Reading a Nanobody Interface Through Successive Replacements

The target is the WGR domain-containing protein from Methylobacteriaceae, and the binder is a nanobody; each chain is numbered sequentially from its first residue.

Target sequence: MDVNRLDETEAVLARTDRAWRSEMVRLYGPDGVLRFGYRCEGRGEDGTPVRQAFEARQHAIASWRRERRAQA

Starting nanobody sequence: QVQLVESGGGVVQTGDSLMLSCTVSGHTISTYTMGWFRQTPRKQREFVAAISSSGGYSIYGNSVKGRFTVSRDNAKNMVYLRMNSLKPEDTAVYFCAVQKFVLDRVSSPDSYNYWGQGTQVTVSS

Here is the predicted structure of the unmutated complex.
Amino acid sequence: MDVNRLDETEAVLARTDRAWRSEMVRLYGPDGVLRFGYRCEGRGEDGTPVRQAFEARQHAIASWRRERRAQA
Amino acid sequence: QVQLVESGGGVVQTGDSLMLSCTVSGHTISTYTMGWFRQTPRKQREFVAAISSSGGYSIYGNSVKGRFTVSRDNAKNMVYLRMNSLKPEDTAVYFCAVQKFVLDRVSSPDSYNYWGQGTQVTVSS
Repeated sequence: MDVNRLDETEAVLARTDRAWRSEMVRLYGPDGVLRFGYRCEGRGEDGTPVRQAFEARQHAIASWRRERRAQA
Repeated sequence: QVQLVESGGGVVQTGDSLMLSCTVSGHTISTYTMGWFRQTPRKQREFVAAISSSGGYSIYGNSVKGRFTVSRDNAKNMVYLRMNSLKPEDTAVYFCAVQKFVLDRVSSPDSYNYWGQGTQVTVSS
């Protein structure tokens, strides 16, 4: 079992999720994550900081899910 | 160690009101979306409600919309569910949960990382 790889993917997910949440709050206020996070606003427009943060987080989710499955 | 404890469940009659509480320890909830789910023995967990970190925005499951109200007190690290006009169909174990990562849908249990043990609500006809 490689606990270090799972911990690493969780850390990346935490960092990228925090970055994405910060962009949503900056643009839409403290309710923005729940109100808009599951909508097109959460994905962001091409070339924007929201889109960059969204894509980084999607990568981190995929890596984290892979490691959880592999260590099951 | 994160711990969520639901309370306020019990046996009530059709038409009654009940208020559930969720106390969270070991984790500050003030920056996180919180959710309520419920489960009957033969079904998977059903989404009941979610509330934004500030408490200013809430989403409800269709079966409870208009009857239930979710609220929070960040200073006390608590979340509440006020249930009005209760029906026998509301009989279930009710769970509160913390949404640490925004993964899929607000209604998906996979989006919630920490769960309570639940409190039983039974609505007699």

Both the structures and the effects described here were computed, the effects being judged from predicted structures at the binding interface, and none was measured.

The first step combined S to R at position 52, in CDR2, with S to D at position 111, in CDR3. The double mutant should bind the target less avidly than the parent, here the starting design. In the parent, S52 hydrogen-bonded to the target's D31 and also touched L34. R52 lay against the target's Y38 instead, while D111 formed a salt bridge with the target's R65. The whole pose shifted, and the binder's T33, S53 and S54 lost contacts with L34 and P30. Those losses probably outweighed the new salt bridge, though the two replacements cannot be separated. The parent was kept.

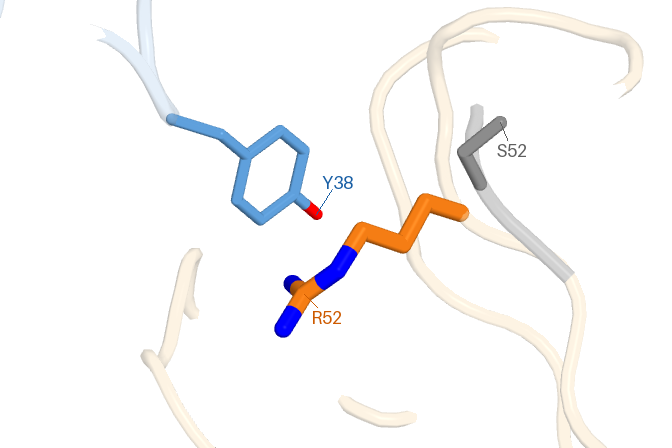
S52R in the new pose, with the old binder laid onto it and the target's Y38 drawn; the old side chain is gray, the new one orange and the target's residues blue. Only one of the repeated predictions is pictured each time, with dashes for its possible hydrogen bonds; some don't hold up in repeat predictions, and the text doesn't count them.

The second step was R to P at position 105, in CDR3. The target is expected to associate less readily with this variant than with the parent. R105 had only grazed the target's Y38, whereas P105 rested against it more fully. On contacts alone the replacement looks harmless or even helpful, so they do not explain the predicted loss. The parent stayed in place.

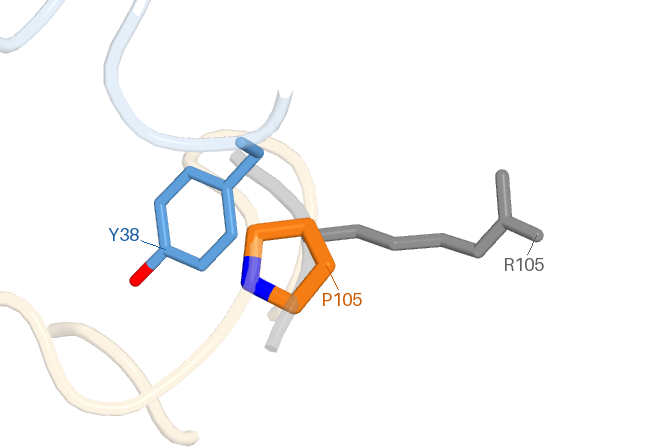
R105P, with the target's Y38 drawn.

The third step paired A to L at position 50 with Y to M at position 57, both in CDR2. Together they likely make the binder much looser than the parent. A50 had touched the target's L34, and Y57 had covered D31, L34 and R35. Neither new side chain was placed reliably, so their contacts cannot be read. Leucine is bulkier than alanine, and methionine lacks tyrosine's aromatic ring; either change may have hurt. The pair was not carried forward.

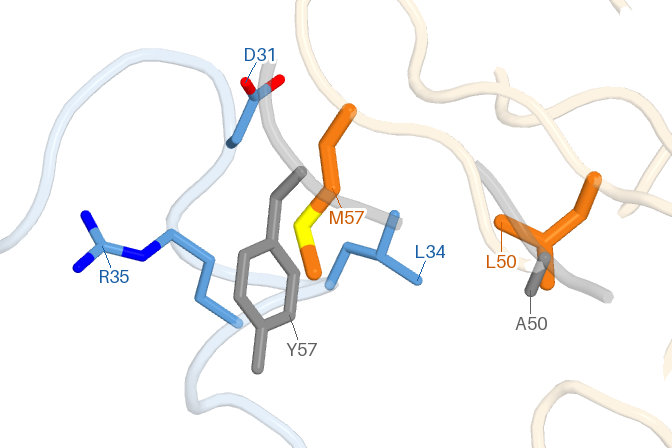
A50L and Y57M, with the target's D31, L34 and R35 drawn.

The fourth step was S to R at position 111, near the end of CDR3. This mutant should bind the target less avidly than the parent. S111 had made only slight contact with the target's Y38, so little was there to lose. The position of R111 was uncertain. The target's R65 may lie within reach, as it did for D111 in the first step, and two positive charges would repel each other. That remains an inference, and the parent was retained.

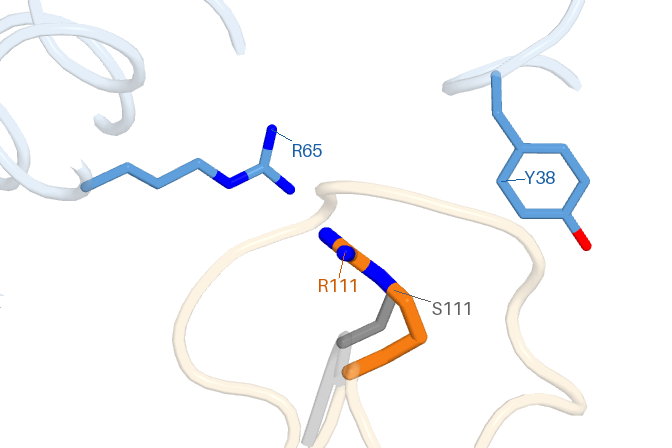
S111R, with the target's Y38 and R65 drawn.

The fifth step joined A to F at position 50 with I to Y at position 59, both in CDR2. The target is expected to associate far less readily with this variant than with the parent. In the parent, both residues touched the target's L34. The prediction gave no dependable position for either replacement. Both new side chains are larger and aromatic, and the added bulk may not fit around L34, but the pair does not show which change mattered more. The parent remained.

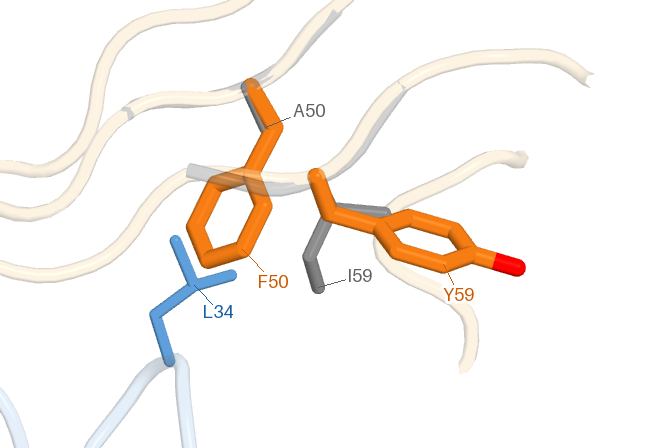
A50F and I59Y, laid onto the earlier design's pose, with the target's L34 drawn.

The sixth step was Q to L at position 99, at the start of CDR3. It likely makes the binder looser than the parent. Q99 had hydrogen-bonded to the target's Y38. L99 only brushed Y38 and the neighboring R21. Leucine's side chain is nonpolar and cannot form a hydrogen bond, which probably accounts for the predicted loss. The replacement was set aside.

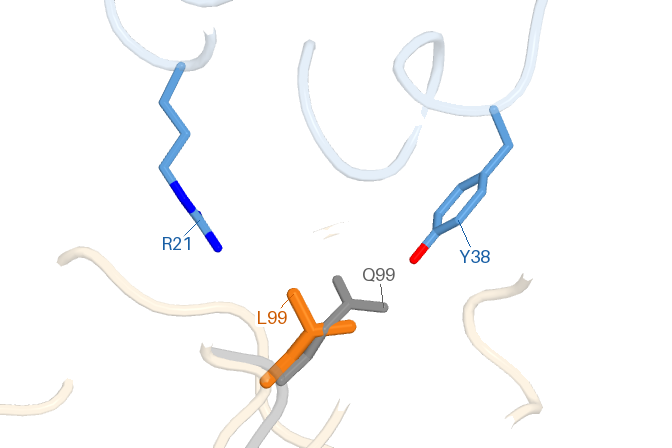
Q99L, with the target's R21 and Y38 drawn.

The seventh step combined Y to D at position 57, in CDR2, with R to K at position 105, in CDR3. The double mutant should bind the target less avidly than the parent. Y57 had spread over the target's D31, L34 and R35, while R105 had scarcely met Y38. Neither new side chain could be located with confidence. Losing the aromatic ring at position 57 is a plausible cause, but the effect of K105 cannot be ruled out. The parent was kept.

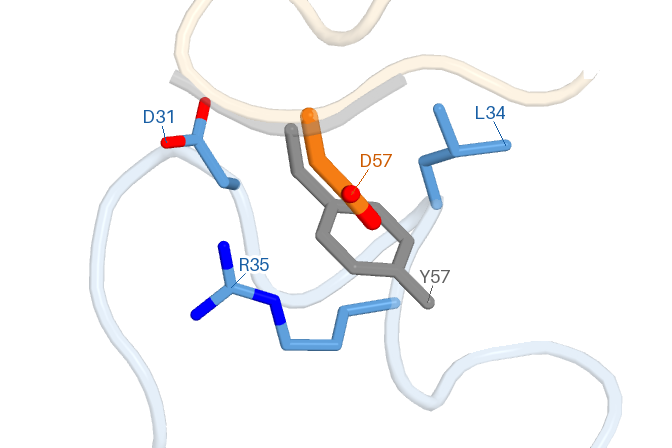
Y57D, with the target's D31, L34 and R35 drawn.

The eighth step was Y to K at position 57, this time alone. The target is expected to associate less readily with this variant than with the parent. The place of K57 was unclear, so no new contact can be claimed. Lysine's positive charge might have suited the target's D31, yet the prediction still fell. This isolates the position and suggests that the tyrosine's broad aromatic surface, against D31, L34 and R35, matters more than a matching charge. The parent stayed.

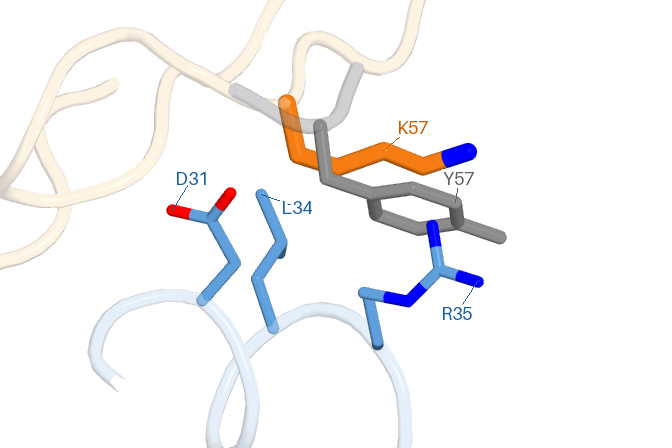
Y57K, with the target's D31, L34 and R35 drawn.

The ninth step was L to D at position 103, in the middle of CDR3. It likely makes the binder looser than the parent. L103 had rested on the target's I61, a contact between two nonpolar side chains. D103 was not modelled clearly enough to read its contacts. Aspartate is charged and a poor partner for isoleucine, which probably explains the result. The replacement was not carried forward.

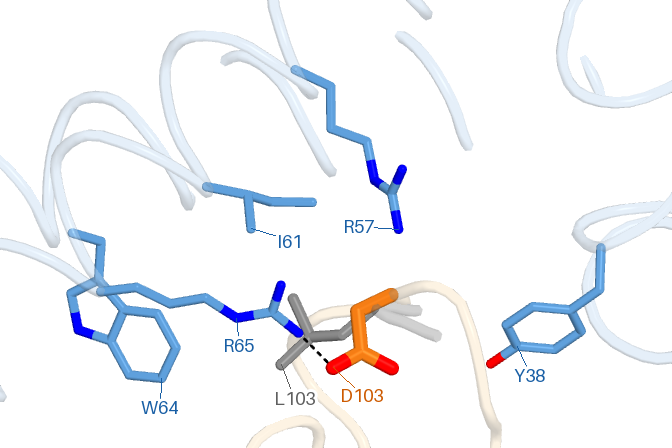
L103D, with the target's Y38, R57, I61, W64 and R65 drawn.

The tenth step paired S to I at position 52 with Y to S at position 57, both in CDR2. The double mutant should bind the target much less avidly than the parent. S52 had hydrogen-bonded to the target's D31, which isoleucine's side chain cannot do, and S57 is too small to replace the tyrosine's cover over D31, L34 and R35. Both new positions were uncertain, and the two effects cannot be divided. The parent remained.

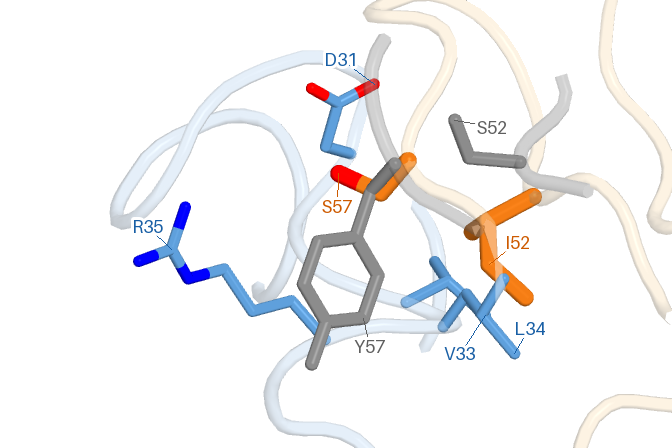
S52I and Y57S, laid onto the earlier design's pose, with the target's D31, V33, L34 and R35 drawn.

The eleventh step combined Y to D at position 32, in CDR1, with F to H at position 101, in CDR3. The target is expected to associate more readily with this variant than with the parent. Y32 had lightly touched the target's R21, and D32 made no steady contact. F101 had lain against L13, A14 and D17; H101 kept the first two and added a hydrogen bond to E10. The binder's V102 gained a backbone hydrogen bond to D17, and D110 reached W64, while V106 lost L34. The polar contact with E10 probably helped, but the replacements were not tested apart. The double mutant became the new parent.

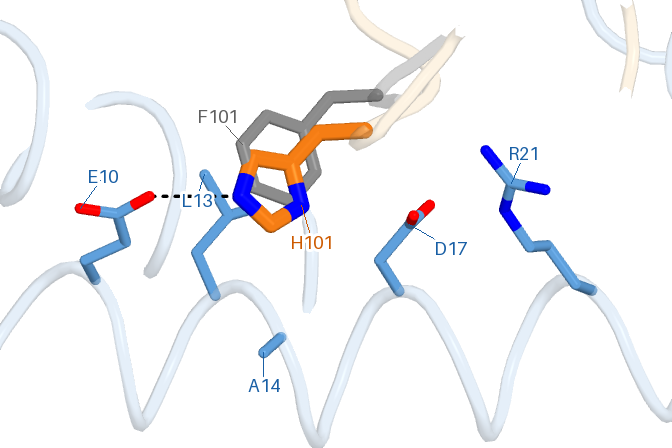
F101H, with the target's E10, L13, A14, D17 and R21 drawn.

The twelfth step joined I to G at position 59, in CDR2, with D to R at position 110, in CDR3. Together they likely make the binder much looser than the parent. I59 had touched the target's L34, and D110 had formed a salt bridge with R68 while also lying against W64. The new contacts could not be read. Glycine has no side chain to offer L34, and arginine would place a positive charge near R68, so both changes are plausible causes. The parent was retained.

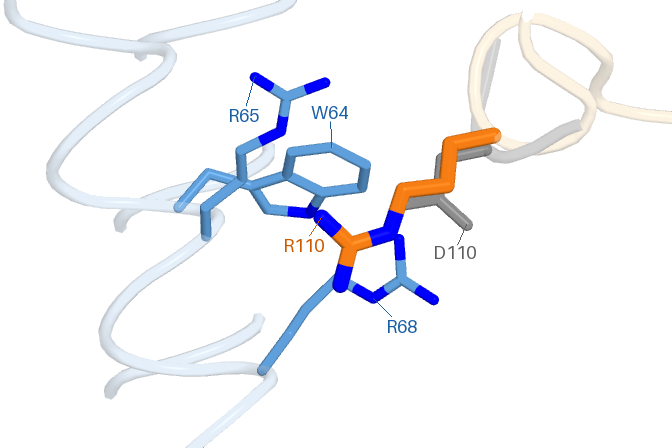
D110R, laid onto the earlier design's pose, with the target's W64, R65 and R68 drawn.

The thirteenth step paired H to Y at position 101 with L to R at position 103, both in CDR3. The double mutant should bind the target far less avidly than the parent. Y101 kept the hydrogen bond to the target's E10 and the contact with A14, exchanging L13 for D17. R103 gave up I61, kept W64 and met L13. Elsewhere, the binder's K100 lost its salt bridge with E10 and D110 lost W64, despite new contacts from V102 to R57 and V106 to L34. The lost salt bridge may have been costly, but neither replacement can be blamed alone. The parent stayed.

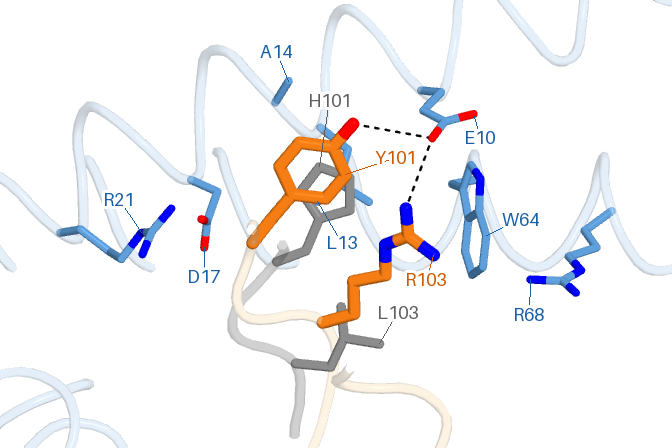
H101Y and L103R, with the target's E10, L13, A14, D17, R21, W64 and R68 drawn.

The fourteenth step combined Q to E at position 99 with K to L at position 100, both in CDR3. The target is expected to associate far less readily with this variant than with the parent. E99 kept the hydrogen bond to the target's Y38 and added a salt bridge with R21. L100, being uncharged, lost the salt bridge that K100 had made with E10, though its backbone still hydrogen-bonded to R21. H101 also lost its hydrogen bond to E10. The weakened hold on E10 probably outweighed the gain at R21. The parent was kept.

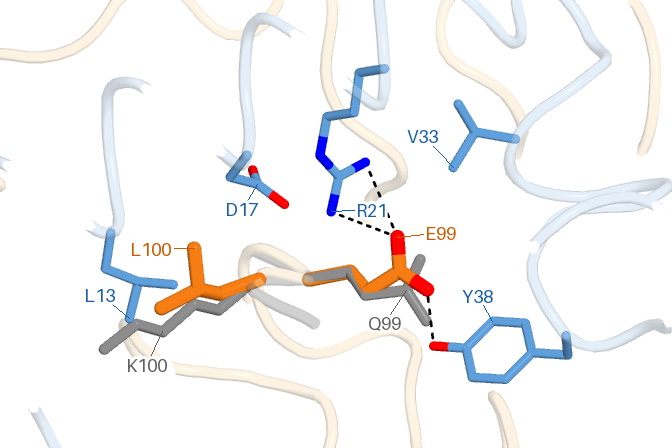
Q99E and K100L in the new pose, with the old binder laid onto it and the target's L13, D17, R21, V33 and Y38 drawn.

The fifteenth step was S to E at position 108, late in CDR3. It likely makes the binder tighter than the parent. S108 had hardly met the target's R65, whereas E108 formed a salt bridge with it. Two contacts disappeared, the backbone hydrogen bond from V102 to D17 and the contact of D110 with W64. The pairing of opposite charges at R65 probably more than made up for them. This single replacement was carried forward as the new parent.

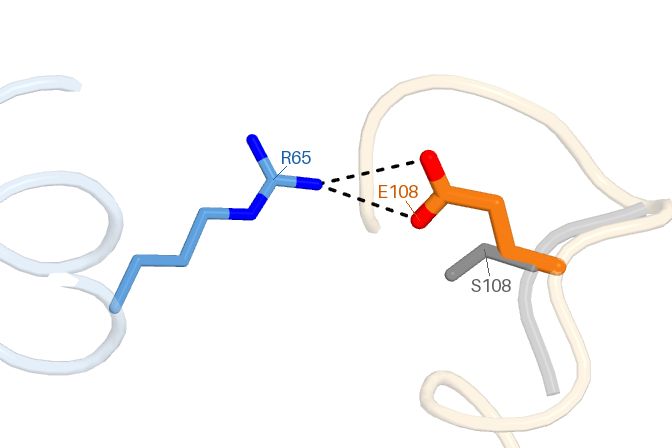
S108E, with the target's R65 drawn.

The sixteenth step was A to L at position 50, in CDR2, now on its own. The mutant should bind the target much less avidly than the parent. A50 had touched the target's L34, and L50 could not be placed with confidence. Leucine is also nonpolar, so polarity is unlikely to be the problem; its larger size is the likelier one. The parent remained.

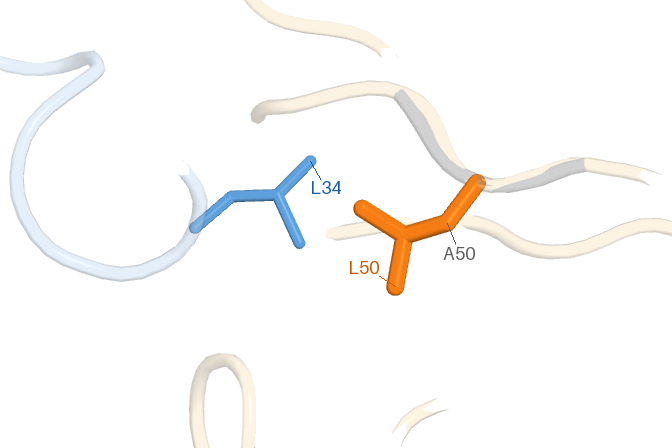
A50L, laid onto the earlier design's pose, with the target's L34 drawn.

The seventeenth step joined S to D at position 52, in CDR2, with L to F at position 103, in CDR3. The target is expected to associate far less readily with this variant than with the parent. S52 had hydrogen-bonded to the target's D31, and L103 had lain against I61 and W64. The new side chains had no trustworthy positions. Both are larger than those they replaced, which may have disturbed a close fit, but their shares cannot be told apart. The pair was dropped.

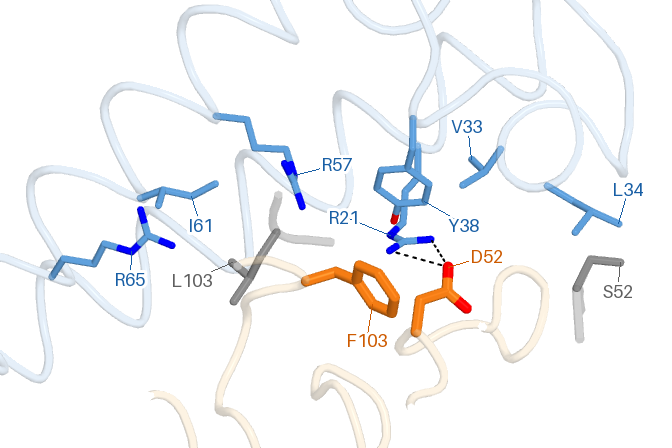
S52D and L103F, with the target's R21, V33, L34, Y38, R57, I61 and R65 drawn.

The eighteenth step was S to A at position 53, in CDR2. It likely makes the binder neither tighter nor looser than the parent. S53 had hydrogen-bonded to the backbone of the target's P30; A53 merely came near P30 and D31. Y57 lost its contact with D31, while the backbones of S54 and V102 gained hydrogen bonds to D31 and D17. These gains may have balanced the losses. With no predicted advantage, the replacement was not adopted.

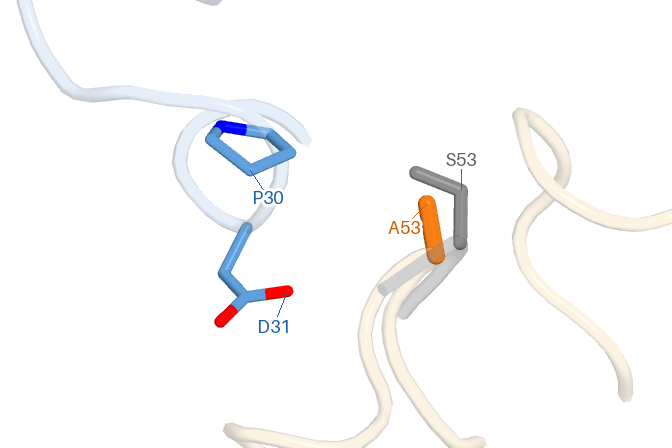
S53A, with the target's P30 and D31 drawn.

The best design overall was therefore the one carrying Y32D, F101H and S108E. It is predicted to bind far better than the starting nanobody, with moderate confidence in its modelled interface.

Best nanobody sequence: QVQLVESGGGVVQTGDSLMLSCTVSGHTISTDTMGWFRQTPRKQREFVAAISSSGGYSIYGNSVKGRFTVSRDNAKNMVYLRMNSLKPEDTAVYFCAVQKHVLDRVSEPDSYNYWGQGTQVTVSS

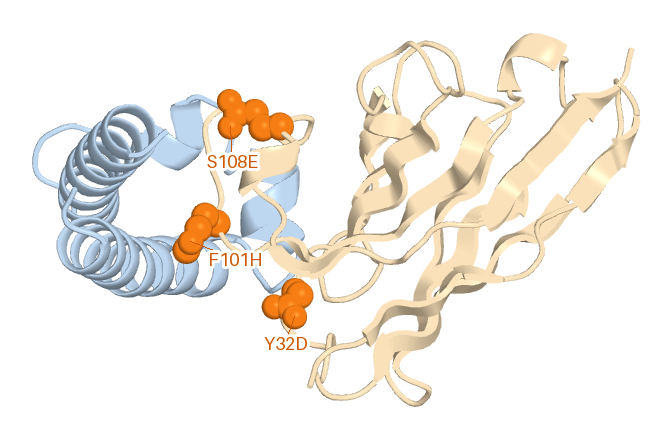
The whole complex, with the target in pale blue, the binder in pale orange and the side chains that differ from the start as orange spheres.

For this target, the predictions favor a compact CDR2 around L34 and D31. Position 50 wants a small side chain, since leucine alone was costly. Position 57 wants tyrosine: lysine alone was worse, and methionine, aspartate and serine fell in pairs. Serine at 52 and isoleucine at 59 also look worth keeping, though their replacements were tried only in pairs. Position 53 is more forgiving.

In CDR3, a polar glutamine at 99 suits Y38, and leucine at 103 suits I61 and W64. Lysine at 100 and histidine at 101 both engage E10, although the evidence for each comes from paired changes. Acidic side chains suit the arginines near the other end of the loop: glutamate at 108 facing R65 has the clearest support, and aspartate at 110 pairs with R68. Arginine at 111 and proline at 105 are best avoided. More broadly, the predictions disfavor added bulk near L34, charge in place of leucine at 103, and the loss of the aromatic ring at 57.